# Editing an antibody Fv against an Actinomadura NHLP leader peptide family protein

The target is an NHLP leader peptide family natural product from an unclassified Actinomadura, possibly one domain of it.

Target sequence: MPYETEIRDRLIARAMRDHDFRELLLTSAADACQEELGLIPPGCDVRVVADRRDVIHIVVPAQPDGDGP

Starting Fv, numbered sequentially along each chain: VH: EVQLVESGGGLVQPGGSLKLSCAASGFTISDDWLHWVRQASGKGLEWVGRIKSESRNYATAYAASMRGRLTISRDDSKNTAFLQMNSLKSDDTAMYYCVIKNNNALPQWGQGTLVTVSS VL: DIVMTQSPLSLSVTPGEPASISCRSSQSLDDDDKLPNYEWYLQKPGQSPQPLIYLLPYRFSGVPDRFSGSGSGTDFTLKIIRVEAEDAGTYYCMQNYGDQKTFGQGTRLEIK

The predicted pose of the binder on its target:
Amino acid sequence: MPYETEIRDRLIARAMRDHDFRELLLTSAADACQEELGLIPPGCDVRVVADRRDVIHIVVPAQPDGDGP
Amino acid sequence: EVQLVESGGGLVQPGGSLKLSCAASGFTISDDWLHWVRQASGKGLEWVGRIKSESRNYATAYAASMRGRLTISRDDSKNTAFLQMNSLKSDDTAMYYCVIKNNNALPQWGQGTLVTVSS
Amino acid sequence: DIVMTQSPLSLSVTPGEPASISCRSSQSLDDDDKLPNYEWYLQKPGQSPQPLIYLLPYRFSGVPDRFSGSGSGTDFTLKIIRVEAEDAGTYYCMQNYGDQKTFGQGTRLEIK
């Protein structure tokens, strides 16, 4: 989805300033999306993890695939 | 196919009650908040209320003009939501839609069920 | 309650020409740290409303790229670059800022 970064940044920004929203985002991403955005982002599966000092999170970007000739 | 189908509309006298149903097929509604929207003939859209998911304790909100006369509920095991309307007035005559803003493709609107309040 | 006021209420457009519909809210839809949550819908004659735009610039899947949404604060606009016959119908904006959701009164778009 071409807008993941903007949606992600918005959800994180709300979570940083609103403790109750942070808890909601961590326990129910679907409800947090509906609360902040008014919908669950179309065509997306929103996954949320809490960062910890002793955990390394690695996100491997999707490779763009075209229909080959 | 993903669908919402409203039912339970009909003719009712002023002061009467009516319970509408919204049945979903092709997707599971358990994570979704469900809204009711109505439209009187030849008029604009009016939001009526919504019910949140189980994880939000099915919390409800209603339009101020409808407060005290409506109850929205849901049965996730039947993939269905309900709108109970009481003390109906002639100006409640409208097409009633249910709406889910789901992540499966597009927000889903049902095709509506007509409620007519007339003596 | 937040009142949403659309302008114009009726618009007649020649195919291939642009169209612009304004929606104004009675109070700012921004919080200090929030972007406005508003949506645009099209109701074609005899049909249920269908979604067009969410969260300002985003189109729902399947909505042609000739539709675009913009705005901030109290002023929001839906633009159609080149109107086609299938675009006929009534357009509604909706605010999703608080617990009370409200629609604009609708703008009827007719094709000449």

All structures and binding effects described here are computed predictions, not measurements.

## CDR-H2 and the light-chain loops

The first variant combines H:R56N, L:N37Y and L:F60Q, and is expected to reduce affinity. (H: and L: mark the binder's heavy and light chains; residues without a prefix are the target's.) In the starting design, which remains the current lead, H:R56 lies against L24 and D31, L:N37 hydrogen-bonds to R10 and the backbone of E36, and L:F60 covers L39 and P42. The variant has no reliable pose, so its contacts cannot be read. Shortening the arginine, enlarging a hydrogen-bonding asparagine and making a greasy contact polar could each do harm.

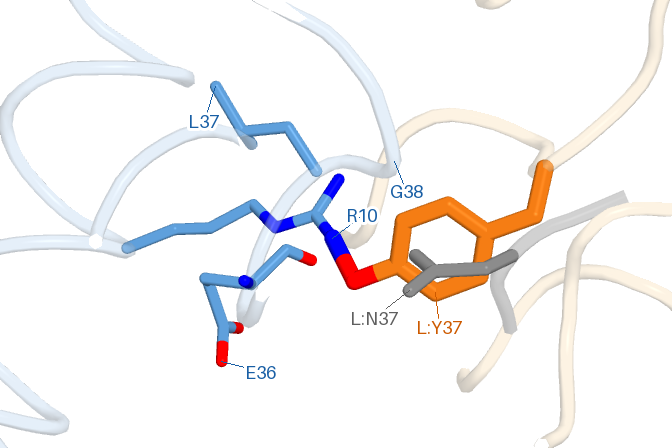
L:N37Y near R10, E36, L37 and G38, with the old side chain in gray, the new one in orange and target residues in blue. In every panel, a dashed line is a polar contact in that particular model; the discussion ignores those that don't recur across predictions.

H:S53F, on its own, is also expected to reduce affinity. The serine in CDR-H2 donates a hydrogen bond to the target's D31. Where the phenylalanine ends up is uncertain, but it has no hydroxyl to offer, and a large nonpolar ring is probably a poor neighbor for a carboxylate.

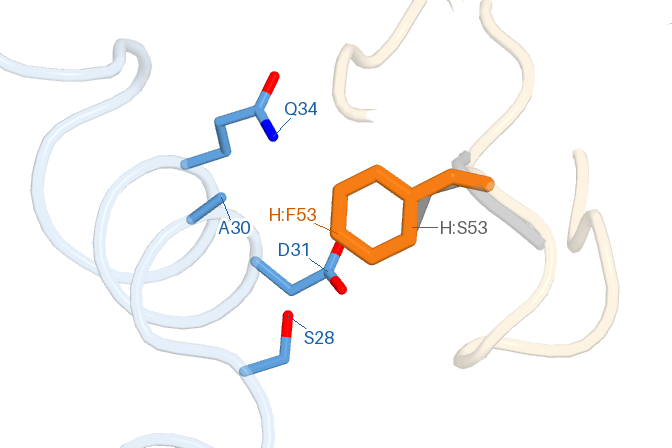
H:S53F laid onto the earlier design's pose, beside S28, A30, D31 and Q34.

With H:D31G, L:D33E and L:K34Y together, predicted affinity is about unchanged, and the edits are not kept. The glycine gives up a contact with A30 but retains the hydrogen bond to Q34, which needs only backbone. In CDR-L1, L:E33 loses the aspartate's salt bridge to R17, while L:Y34, replacing a lysine with no steady partner, hydrogen-bonds to R17 and rests against R10 and A13. Elsewhere, H:K101 gains a main-chain hydrogen bond with I40 and L:L35 stops leaning on R10. The gains and losses may simply cancel.

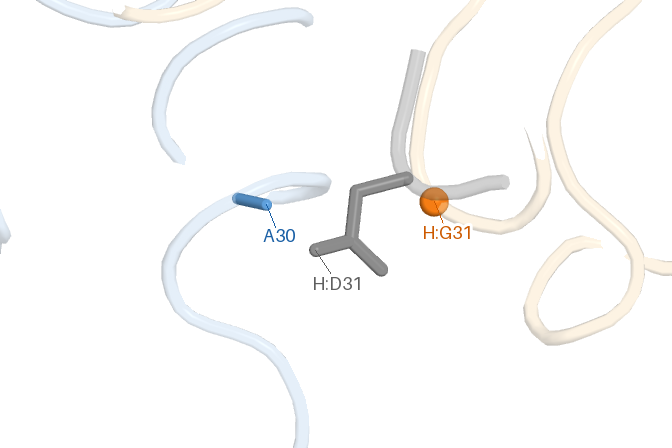
H:D31G next to the target's A30.

## The G43 loop and the flanking helices

Trimming CDR-H3 with H:N103A is expected to leave affinity much as it is. The asparagine sits against I40 and shares a backbone-to-backbone hydrogen bond with G43, whereas the alanine only grazes I40, P42 and G43. Since so little follows from the loss, these contacts seem to contribute modestly. The current lead keeps its asparagine.

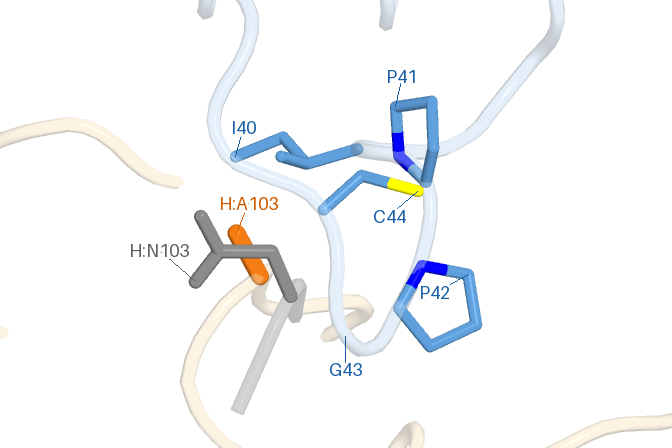
H:N103A beside the target loop from I40 to C44.

The single edit H:K52Y is expected to reduce affinity. This CDR-H2 lysine forms a salt bridge with E35, on the same helix as D31. The variant cannot be placed with confidence, but tyrosine is uncharged, so loss of the ion pair is the simplest explanation.

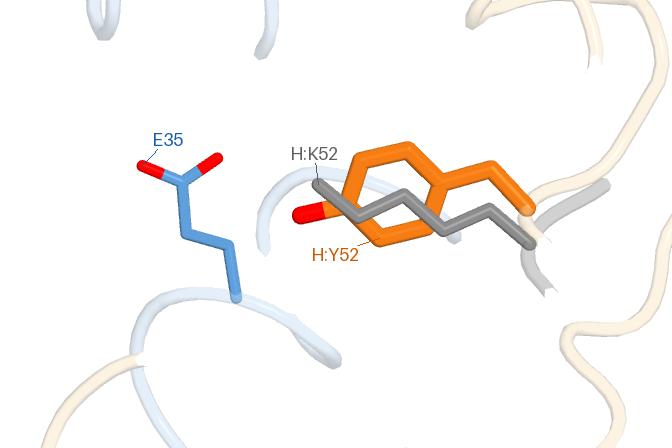
H:K52Y and the target's E35.

For L:L35Q, no real change in affinity is expected. The leucine touches R10 and also hydrogen-bonds to it through its backbone. Glutamine keeps only the hydrogen bond, while nearby L:N37 gains contact with L37 and a hydrogen bond to its backbone. Position L:35 appears to tolerate a polar side chain, though the edit is not carried forward.

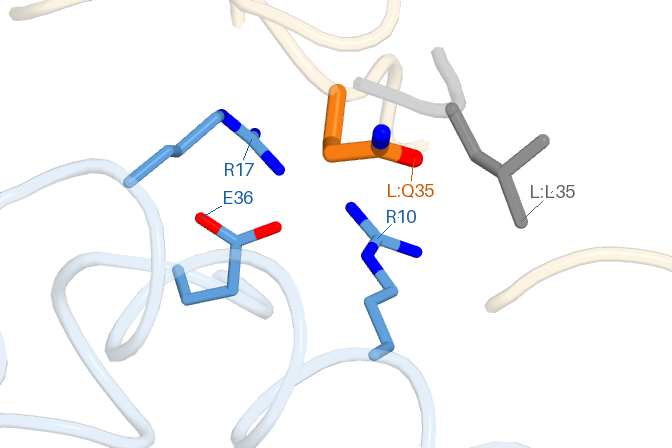
L:L35Q near R10, R17 and E36.

Introducing three tyrosines, H:W33Y, H:S55Y and L:L35Y, is expected to reduce affinity. H:W33 in CDR-H1 is well connected: it hydrogen-bonds to D31, makes a backbone hydrogen bond to Q34 and lies across Q34 and E35. H:S55 gives D31 another hydrogen bond, and L:L35 meets R10. No dependable pose emerges. Disturbing two partners of D31 at once is a plausible cause, although the light-chain edit could contribute too.

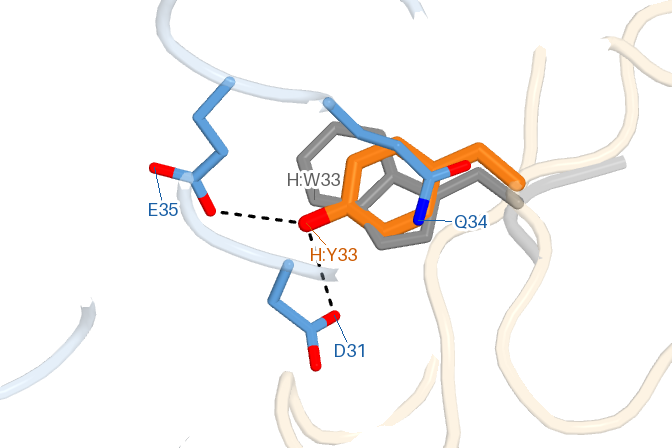
H:W33Y against D31, Q34 and E35.

## Around Y3, L39 and L24

The next variant carries H:A105N, L:K34E and L:Y58K, with affinity expected to stay about level. In the current lead, H:A105 only brushes P42 and L:K34 has no steady partner, but L:Y58 in CDR-L2 rests on Y3 and hydrogen-bonds to E6. A lysine there could in principle pair with E6, but the pose is too uncertain to tell. None of the three is adopted.

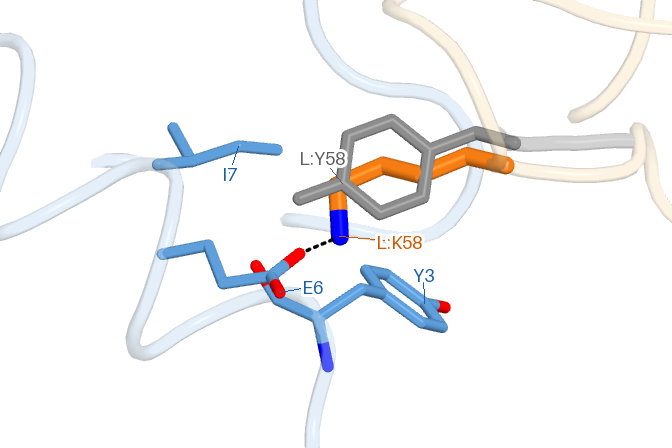
L:Y58K near Y3, E6 and I7.

Together, H:D32E, H:K101R and L:Y54Q are expected to reduce affinity. H:D32 makes only glancing contact with Q34 and I40. H:K101 lies along L39, and the framework residue L:Y54 covers L39 and P42. The new arrangement is unresolved. As in the first variant, a glutamine replaces an aromatic ring over L39 and P42, which suggests that this patch prefers nonpolar cover, though neither variant tests that alone.

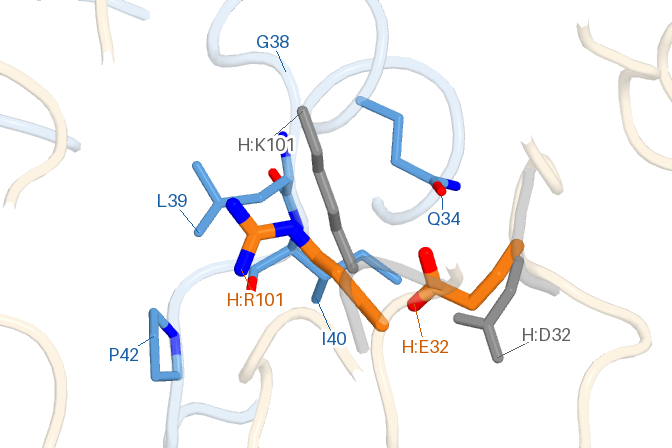
H:K101R and H:D32E laid onto the earlier design's pose, with Q34, G38, L39, I40 and P42.

Affinity is expected to fall with H:R56W. Arginine offers a flexible aliphatic stem that suits L24 and a positive tip that suits the acidic surface around D31. Tryptophan is large too, but rigid and neutral. The variant's pose is unreliable, yet the result implies that bulk alone does not replace arginine here.

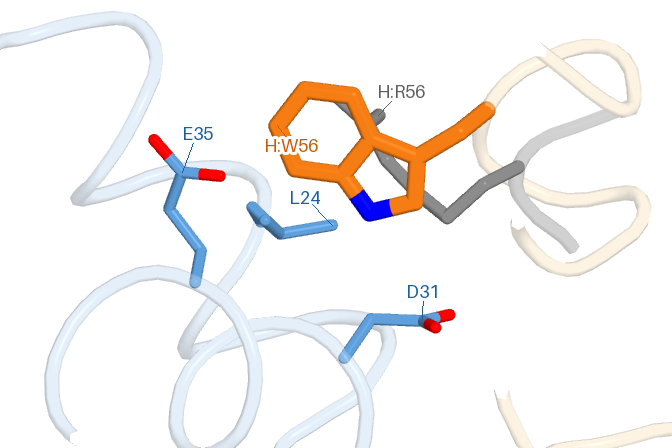
H:R56W among L24, D31 and E35.

The combination of H:D31E, H:S55N and H:N102Y is expected to have little effect on affinity and is set aside. The original residues respectively contact A30 and Q34, hydrogen-bond to the target's D31, and skim I40. Glutamate keeps the charge and asparagine can still donate a hydrogen bond, which may explain the tolerance, but there is no trustworthy pose to confirm it.

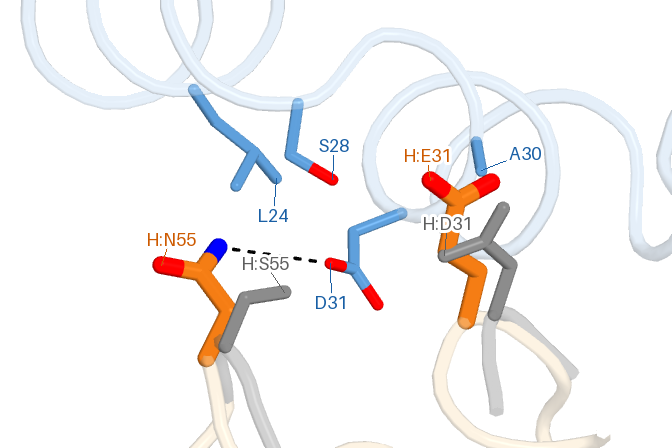
H:D31E and H:S55N near the target's L24, S28, A30 and D31.

## The N-terminal helix and the D31–E36 stretch

L:P57K is expected to enhance affinity, and this variant becomes the current lead. The proline in CDR-L2 has no steady contact with the target, whereas the lysine reaches E6 and forms a salt bridge. H:K101 also gains a main-chain hydrogen bond with I40, and L:N37 settles against L37. Each of those two contacts has already appeared in a variant with no predicted gain, so the new charge pair is the likelier cause, perhaps helped by freeing the loop from proline's constraint.

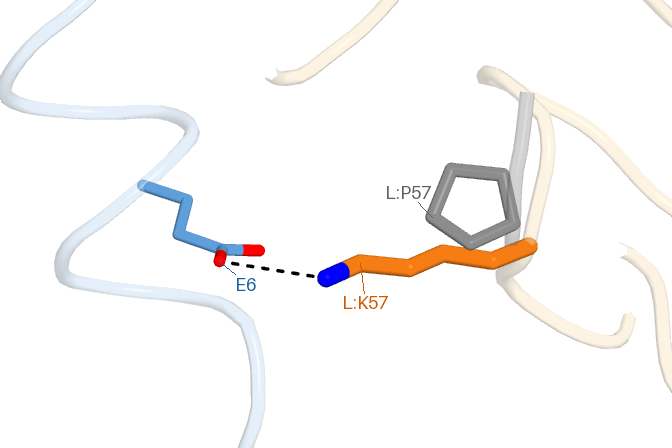
L:P57K and the target's E6.

On this new background, H:R56D is expected to reduce affinity. Its contacts cannot be assigned, but aspartate is probably too short to stand in for arginine against L24, and it brings a negative charge toward D31. With asparagine and tryptophan also appearing in weaker predicted binders, the position seems to want both reach and positive charge.

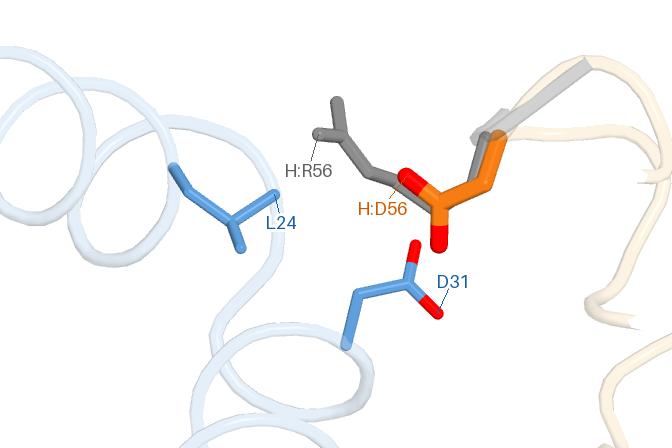
H:R56D beside L24 and D31.

H:W33V is expected to reduce affinity sharply. In the current lead, the tryptophan spreads over D31, Q34 and E35 and hydrogen-bonds to the first two. Valine has neither the broad face nor a side-chain donor, and the variant finds no convincing pose. So large a drop from one edit points to H:W33 as an anchor of the interface.

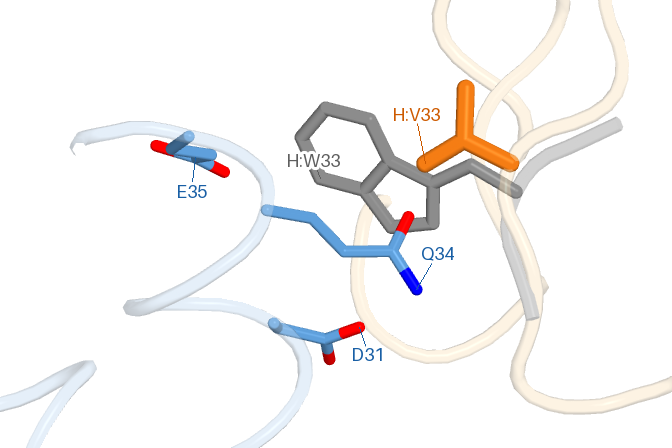
H:W33V facing D31, Q34 and E35.

The trio H:S53T, L:P36I and L:Y58I is expected to enhance affinity, and all three pass into the current lead. Unlike phenylalanine, threonine at H:53 preserves the hydrogen bond to D31, and it adds close contact with that residue. L:I36 has no steady partner, where the proline just grazed R10. L:I58 stays against Y3 but loses the tyrosine's hydrogen bond to E6.

Meanwhile, L:L35 and L:K57 both come into contact with Y3, and L:K57 gives up its salt bridge to E6, so that pair is evidently dispensable in this setting. Closer packing around Y3 and D31 may outweigh the lost polar contacts, but no one edit can take the credit.

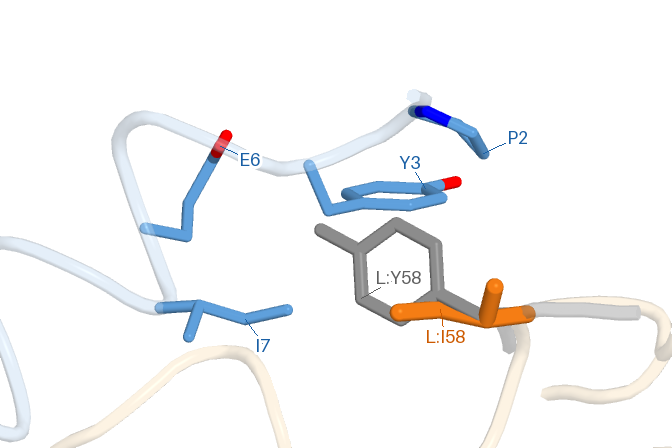
L:Y58I near P2, Y3, E6 and I7.

Adding H:D32F, L:D31K and L:Y38L is expected to enhance affinity further, making this variant the current lead. H:F32 lies against the hydrophobic I40, where the aspartate had only a faint contact with Q34. L:K31 replaces an unengaged aspartate and forms a salt bridge with E36, although it also presses against the like-charged R10. Neither tyrosine nor leucine at L:38 touches the target steadily.

Elsewhere, H:K101 gains a hydrogen bond to the backbone of G38 as L:N96 loses one, and L:N37 no longer rests on L37. The new nonpolar contact and the salt bridge are both reasonable sources of the gain, but their shares cannot be separated.

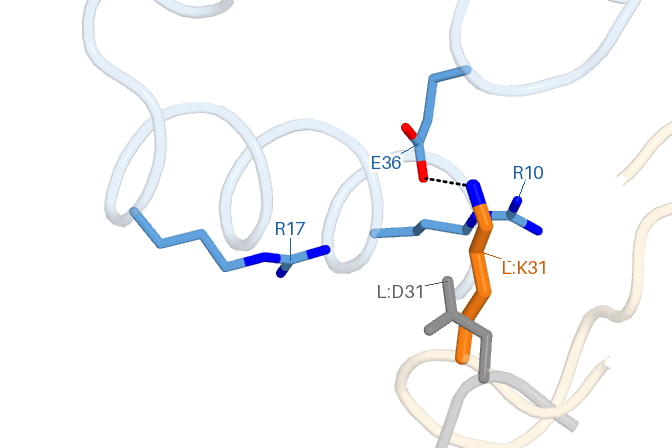
L:D31K among R10, R17 and E36.

## What this target wants from a binder

The best design overall carries H:D32F, H:S53T, L:D31K, L:P36I, L:Y38L, L:P57K and L:Y58I. It is expected to have much higher affinity than the starting Fv, and its modelled interface is moderately confident.

Final sequence: VH: EVQLVESGGGLVQPGGSLKLSCAASGFTISDFWLHWVRQASGKGLEWVGRIKTESRNYATAYAASMRGRLTISRDDSKNTAFLQMNSLKSDDTAMYYCVIKNNNALPQWGQGTLVTVSS VL: DIVMTQSPLSLSVTPGEPASISCRSSQSLDKDDKLINLEWYLQKPGQSPQPLIYLLKIRFSGVPDRFSGSGSGTDFTLKIIRVEAEDAGTYYCMQNYGDQKTFGQGTRLEIK

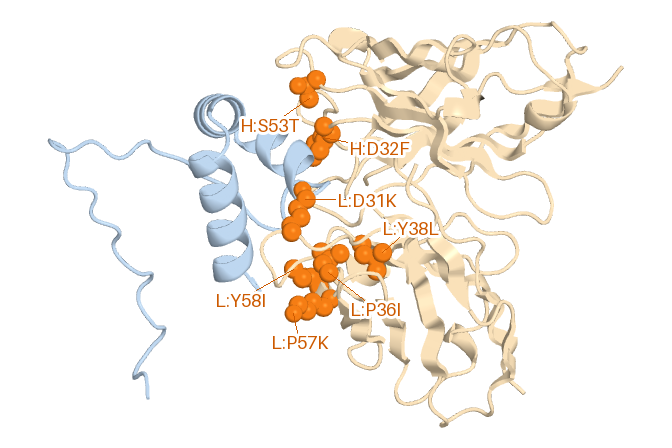
The whole final complex, with the target in pale blue, the binder in pale orange and side chains that differ from the start as orange spheres.

The predictions most clearly favor preserving the heavy chain's hold on the helix bearing D31, Q34 and E35. That means tryptophan at H:33, small hydrogen-bond donors at H:53 and H:55, and long positive side chains at H:52 and H:56.

On the target's nonpolar surfaces they favor hydrophobic cover, though the evidence comes from combined edits: aromatics at L:54 and L:60 over L39 and P42, phenylalanine at H:32 against I40, and L:L35, L:L55 and L:I58 around Y3 and I7. Lysine at L:57 is the one predicted improvement isolated by a single edit, and it finishes against Y3 rather than paired with E6. CDR-L1 suits mixed polar chemistry, with L:K31 meeting E36, L:N37 bonding to R10 and the E36 backbone, and an aspartate meeting R17 (L:D32 in the final model, L:D33 at the start). H:31, H:103 and L:35 look more forgiving.

The predictions argue against shrinking H:W33, putting a bulky ring at H:53, or removing the positive charge at H:52 or H:56, and more tentatively against polar replacements for the aromatics over L39 and P42.